# Refining a minibinder against ATP synthase epsilon chain

The target is the ATP synthase epsilon chain of *Tropheryma whipplei*.

Target sequence: MATFETKVVSAKSFSLTCSATLVVARTRAGEIGIMAGHEPLLAALVPGSVKIFDSVNSVRALKTGRGFLCMNNNVLEIVASDIEVDTLEQLHGA

Starting binder: FTPTEKEFLGIVDRSYKFADQQIPITKQEIKDLKENGGYKDPALLRYKEQLLPDLFEDKQVLKKLADIVRAQN

A model of the two together, with the target as the first chain:
Amino acid sequence: MATFETKVVSAKSFSLTCSATLVVARTRAGEIGIMAGHEPLLAALVPGSVKIFDSVNSVRALKTGRGFLCMNNNVLEIVASDIEVDTLEQLHGA
Amino acid sequence: FTPTEKEFLGIVDRSYKFADQQIPITKQEIKDLKENGGYKDPALLRYKEQLLPDLFEDKQVLKKLADIVRAQN
């Protein structure tokens, strides 16, 4: 399964870099799924969940505030006002 | 600024520049779709016409995100 680098950074102290096969986020225009090789994209994030899937079917779920998602050159960059790990959402993957 | 704040601001700056670069491209695409009756896809034209005001709003929201970090310092 093809992968892409994902960087998630908050305005405070959260910073995560990982390799993903799919990222699902909620944008102003609706829910979006991003995979390797996606066209360049800029999208505004609404407060909600960001789910990051890796190549071994592990899921990281994050709660984010307002932010942005930018996919370019097979690198996905996400910034948000605040970011926390969402432990309840991660359990749903089981 | 902390290292995380610098990384945040770097991503915000790149995203702002991406939006700036897309605005004239989108304006030209709209113009071409309206003038070239040979490509008759009204759904594509409507999509591009909505994309343009979204890009301007995106720039304003990105400025607000940068302000969050600057207010912390």

All structures are predicted, and each outcome comes from comparing modelled interfaces, not from measurement.

## Round 1

Binder Ile11 rests on target Val9, Glu77 and Val79, while binder Asp58 forms a salt bridge with target Arg28 and touches Phe68. What do I11L and D58Y do?

Result: Predicted binding is greatly reduced, and the binder cannot be placed reliably. Losing the salt bridge is a plausible cause, though leucine's different branching may also matter.

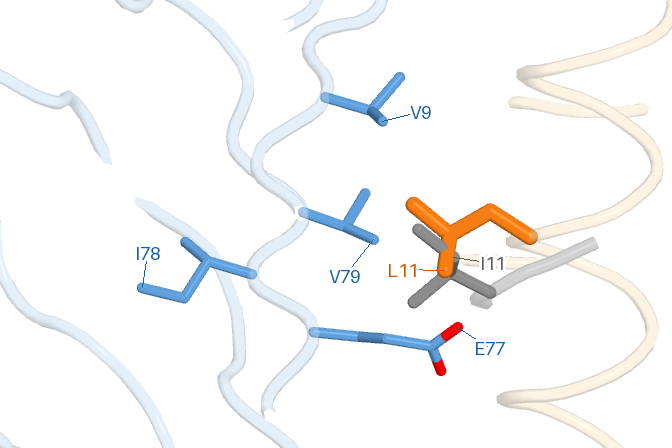
I11L beside target Val9, Glu77 and Val79, with the old side chain gray, the new one orange and target residues blue. These views use one predicted model apiece and draw its polar contacts as dashes; the text follows the consensus of the predictions, so the two can differ.

## Round 2

Binder Leu62 lies against target Phe68, and binder Val69 against target Ala11. How do the bulkier L62F and V69I fare?

Result: This is a far poorer predicted binder. Phe62 adds target Leu42, but Ile69 only grazes Ala11, whose backbone loses its hydrogen bond to binder Gln72. The extra bulk may keep the second helix from seating closely.

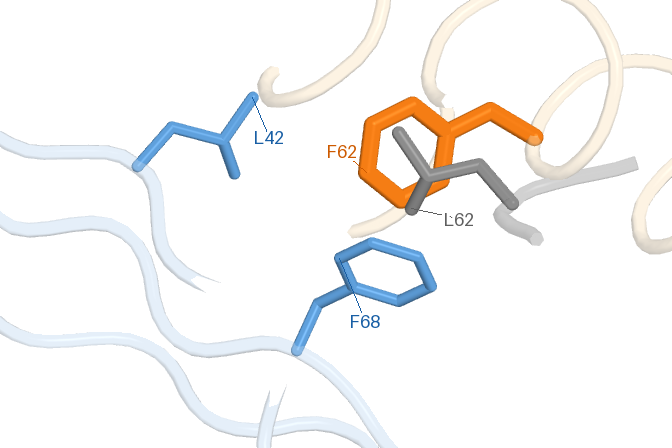
L62F with target Leu42 and Phe68.

## Round 3

Binder Ile11 contacts target Val9, Glu77 and Val79; binder Glu57 scarcely reaches target Arg28. What follows from I11M and E57Y?

Result: Predicted binding is essentially unchanged. Met11 adds target Lys7 and Ile78, while Tyr57 only brushes Arg28. The site seems to accept a flexible hydrophobic residue at 11, but the starting design remains the current lead.

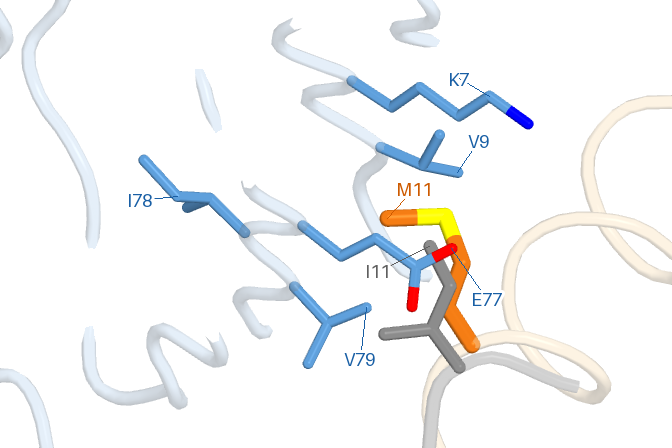
I11M among target Lys7, Val9, Glu77, Ile78 and Val79.

## Round 4

Binder Phe18 covers target Pro40, Leu41 and Leu42, and binder Leu65 meets target Gly67 and Phe68. What happens with F18W and L65F?

Result: Predicted binding stays about level, so neither replacement is kept. Trp18 has the same partners, and Phe65 extends to target Arg66, Val79 and Ala80. Both sites apparently have room for large rings, with no net benefit.

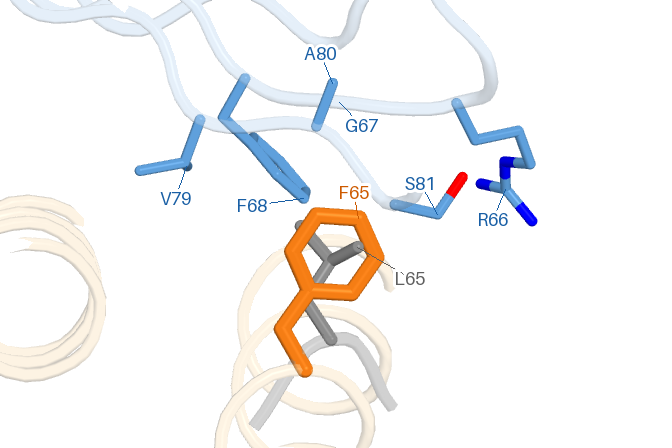
L65F near target Arg66, Gly67, Phe68, Val79 and Ala80.

## Round 5

Binder Glu5 just brushes target Ala11, while binder Leu65 sits on target Gly67 and Phe68. What is the effect of E5Q and L65D?

Result: Predicted binding is reduced. The binder shifts, leaving Gln5 without a steady partner and Asp65 against target Ala11 and Ser81. Binder Asp58 loses its salt bridge and Gln72 its hydrogen bond. A carboxylate probably suits leucine's nonpolar patch poorly.

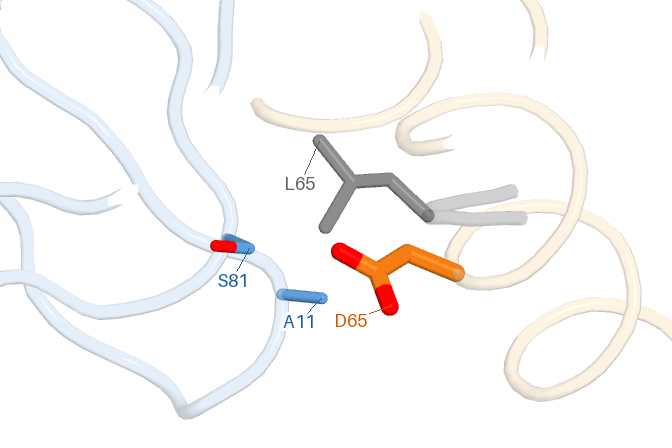
L65D with target Ala11 and Ser81, the old binder overlaid on the new pose.

## Round 6

Binder Phe18 spans target Pro40 to Leu42, and binder Leu62 touches target Phe68. How does the design respond to F18I and L62M?

Result: It becomes a poorer predicted binder. Ile18 retains only Leu42, while Met62 touches Leu42 and Phe68. Short, branched isoleucine may lack the reach needed here, although neither replacement is tested alone.

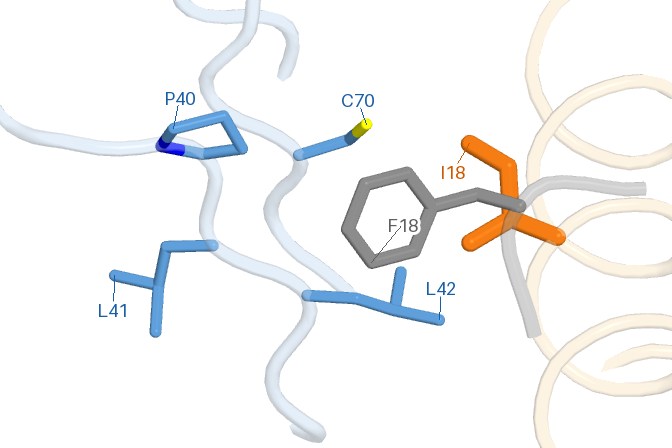
F18I beside target Pro40, Leu41, Leu42 and Cys70.

## Round 7

Binder Gly10 has no regular target partner, and binder Ala19 hardly reaches target Leu42. What comes of G10A and A19V?

Result: Predicted binding is improved, and this design becomes the current lead. Val19 nestles against target Leu42 and Phe68, and binder Ser15 now meets Phe68 too. Ala10 stays off the target. Valine may fill a hydrophobic gap, while alanine may steady the first helix; either could contribute.

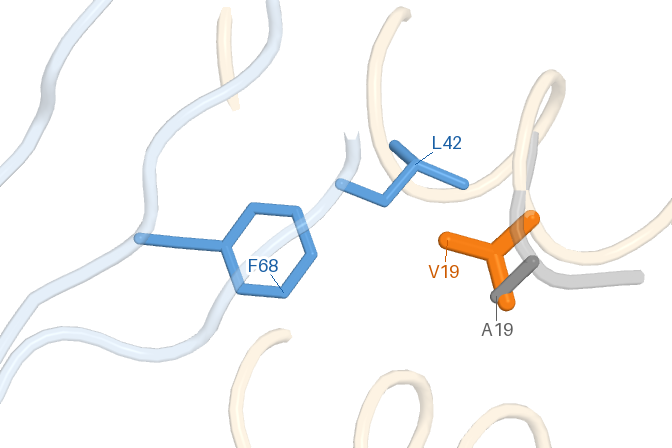
A19V with target Leu42 and Phe68.

## Round 8

Binder Glu5 skims target Ala11 and Lys12. Binder Arg14 forms a salt bridge with target Glu77, close to the target's similarly charged Lys7. What do E5Y and R14A bring?

Result: The variant is a much poorer predicted binder, with no dependable placement on the target. The salt bridge may outweigh any repulsion from Lys7, though Tyr5 could share the blame.

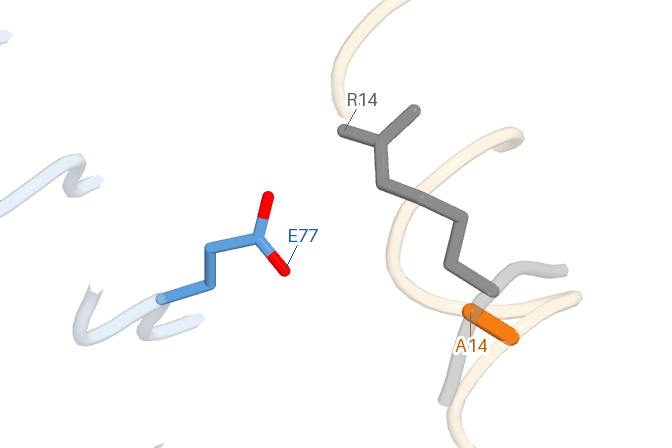
R14A opposite target Glu77.

## Round 9

Binder Glu7 touches target Val9 and hydrogen-bonds to target Ser15; binder Gln72 hydrogen-bonds to the backbone of target Ala11. How do E7D and Q72R compare?

Result: Predicted binding is reduced. Arg72 keeps the backbone bond, and Asp7 stays on Val9 but trades Ser15 for a salt bridge with target Lys7. Binder Phe18 loses target Pro40 and Asn72. The shorter acid may pull the first helix out of alignment.

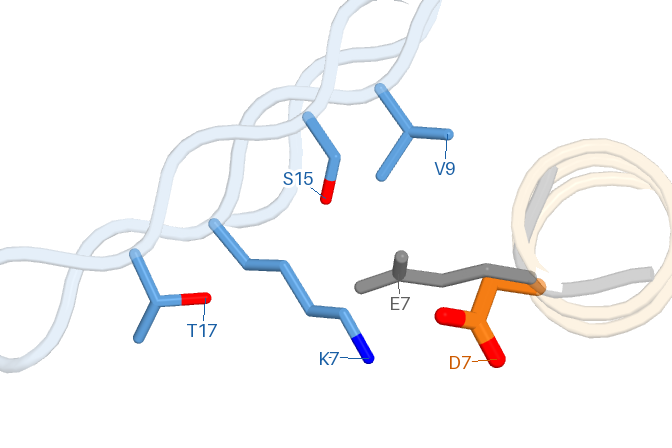
E7D near target Lys7, Val9 and Ser15.

## Round 10

Neither Pro53 nor Lys64, both in the binder's second helix, contacts the target consistently. What happens with P53I and K64D?

Result: The pair gives a better predicted binder, and both join the current lead. Ile53 stays clear of the target and Asp64 only grazes target Arg66, so contacts explain little. Removing proline may stabilize the helix, and an acid may suit the nearby arginine better than lysine does.

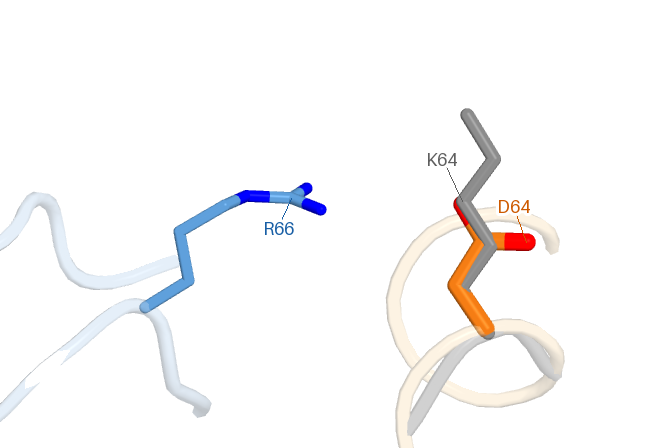
K64D beside target Arg66.

## Round 11

Binder Lys40, in a loop, and Leu51, in the second helix, have no steady target partners. What do K40Y and L51R do?

Result: There is no appreciable change in predicted binding, and the current lead stands. Neither new side chain engages the target, which probably explains the indifference.

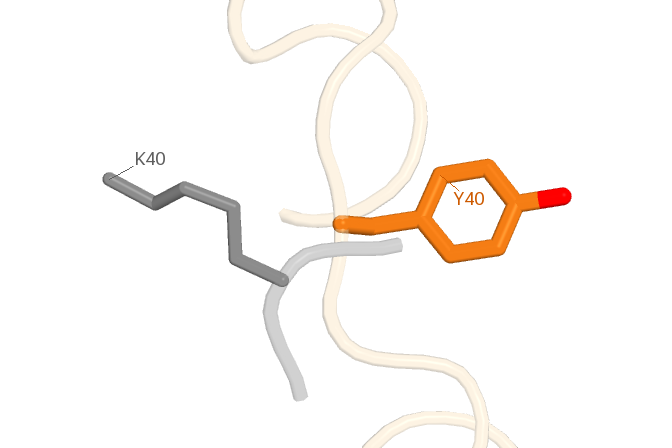
K40Y, with the old binder overlaid on the new pose and no target residue near enough to draw.

## Round 12

Binder Glu7 contacts target Val9 and Ser15, and binder Ile11 lies across target Val9, Glu77 and Val79. What follows from E7Y and I11K?

Result: Predicted binding is reduced. Tyr7 hydrogen-bonds to Glu77, and Lys11 leaves Val9 and forms a salt bridge with the same acid, while binder Arg14 loses its own. The newcomers seem to compete for a partner already in use.

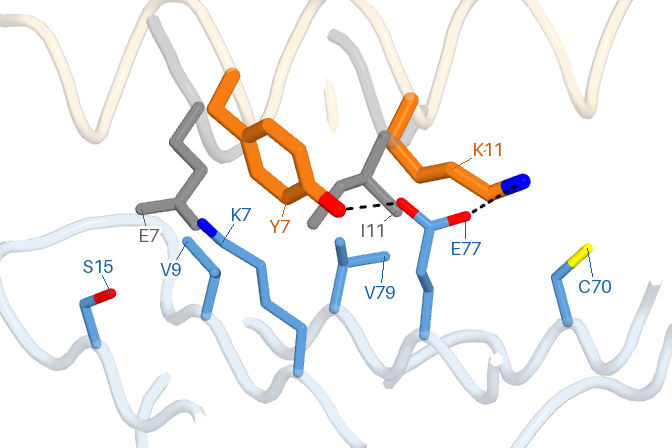
I11K and E7Y among target Lys7, Val9, Cys70, Glu77 and Val79.

## Round 13

Binder Phe8 lies over target Val9, Ser10, Ala11, Val79 and Ala80, while binder Glu7 meets target Val9 and Ser15. How do E7D and F8Q fare?

Result: Predicted binding is sharply reduced, and no reliable pose emerges. Polar glutamine probably cannot replace the ring on this largely nonpolar surface. However, E7D also appears in the poorer design of round 9 and may contribute.

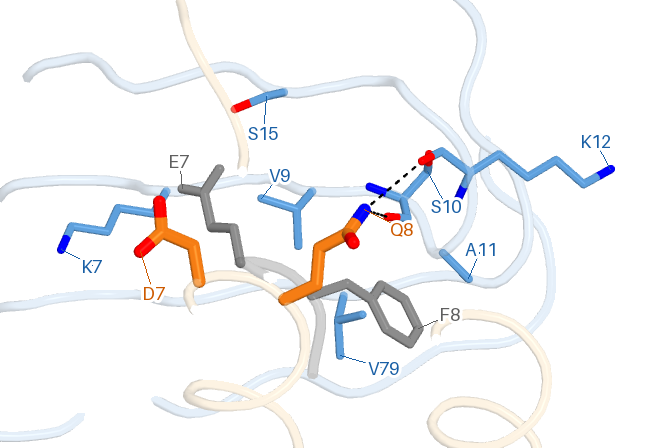
F8Q and E7D near target Val9, Ser10, Ala11, Ser15 and Val79.

## Round 14

Binder Ser15 touches target Phe68, and binder Phe18 contacts target Pro40, Leu42, Cys70 and Asn72. What is the effect of S15M and F18M?

Result: Predicted binding is much the same, so neither is carried forward. Met15 adds target Leu69, Cys70, Glu77 and Val79, whereas Met18 gives up Pro40. A gain and a loss may cancel, or both replacements may be neutral.

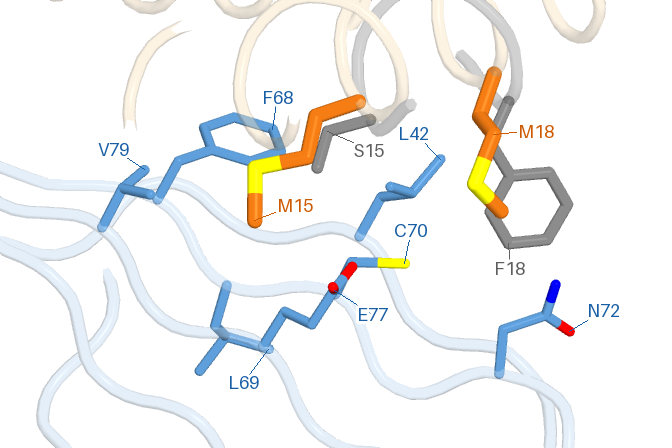
S15M and F18M with target Leu42, Phe68, Cys70, Asn72 and Val79.

## Round 15

Binder Val19 rests on target Leu42 and Phe68; binder Asp58 pairs with target Arg28 and also touches Phe68. What comes of V19S and D58P?

Result: A poorer predicted binder emerges. Ser19 scarcely reaches Leu42, and Pro58 sits against Leu42 and Phe68 without the salt bridge. Lost hydrophobic contact, lost charge pairing and proline's strain on a helix are all possible causes.

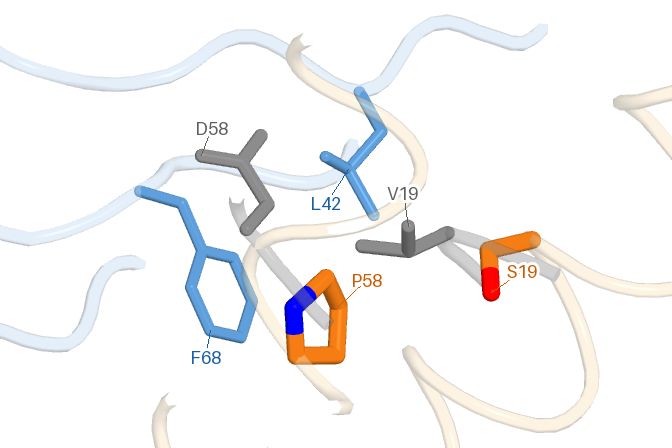
D58P and V19S with target Leu42 and Phe68, the old binder overlaid on the new pose.

## Round 16

Binder Gln22 lightly touches target Leu42, and binder Leu65 covers target Gly67. What do Q22M and L65D do?

Result: Predicted binding is reduced, even though Asp65 forms a salt bridge with target Arg66. Met22 finds no steady partner, and binder Phe8 loses target Val9 and Ala80. Together with round 5, this suggests that position 65 prefers a hydrophobic side chain.

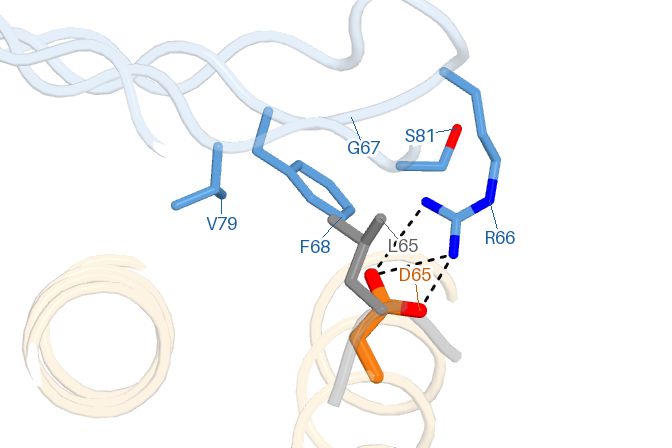
L65D near target Arg66, Gly67 and Phe68.

## The final design

The best predicted binder is the design from round 10, carrying G10A, A19V, P53I and K64D.

Final sequence: FTPTEKEFLAIVDRSYKFVDQQIPITKQEIKDLKENGGYKDPALLRYKEQLLIDLFEDKQVLKDLADIVRAQN

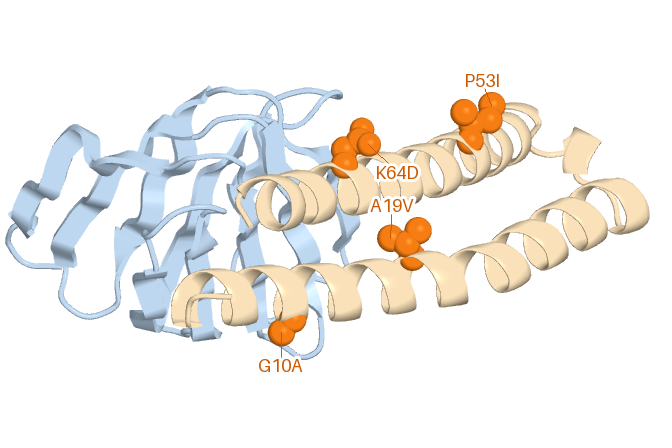
The final complex, with the target pale blue, the binder pale orange and the side chains from G10A, A19V, P53I and K64D as orange spheres.

## What this target wants from a binder

The predictions favor hydrophobic side chains across the target's strands, though paired replacements leave individual roles inferred. Binder Phe8 and Ile11 cover target Val9 and Val79. Binder Phe18, Val19 and Leu62 cover the patch around target Leu42 and Phe68, and binder Leu65 covers target Gly67. Methionine at 11, tryptophan or methionine at 18, and phenylalanine at 65 appear tolerated.

Around this core, they favor keeping the polar pairs: binder Arg14 with target Glu77, binder Asp58 with target Arg28, binder Glu7 with target Ser15, and binder Gln72 with the backbone of target Ala11. Replacing helical glycine or proline away from the interface may also help.

Poorer predicted binders carry polar residues at 8, 11, 19 or 65, isoleucine at 18, added bulk at 62 and 69 together, or broken polar pairs. A new salt bridge does not appear worth the loss of established contacts.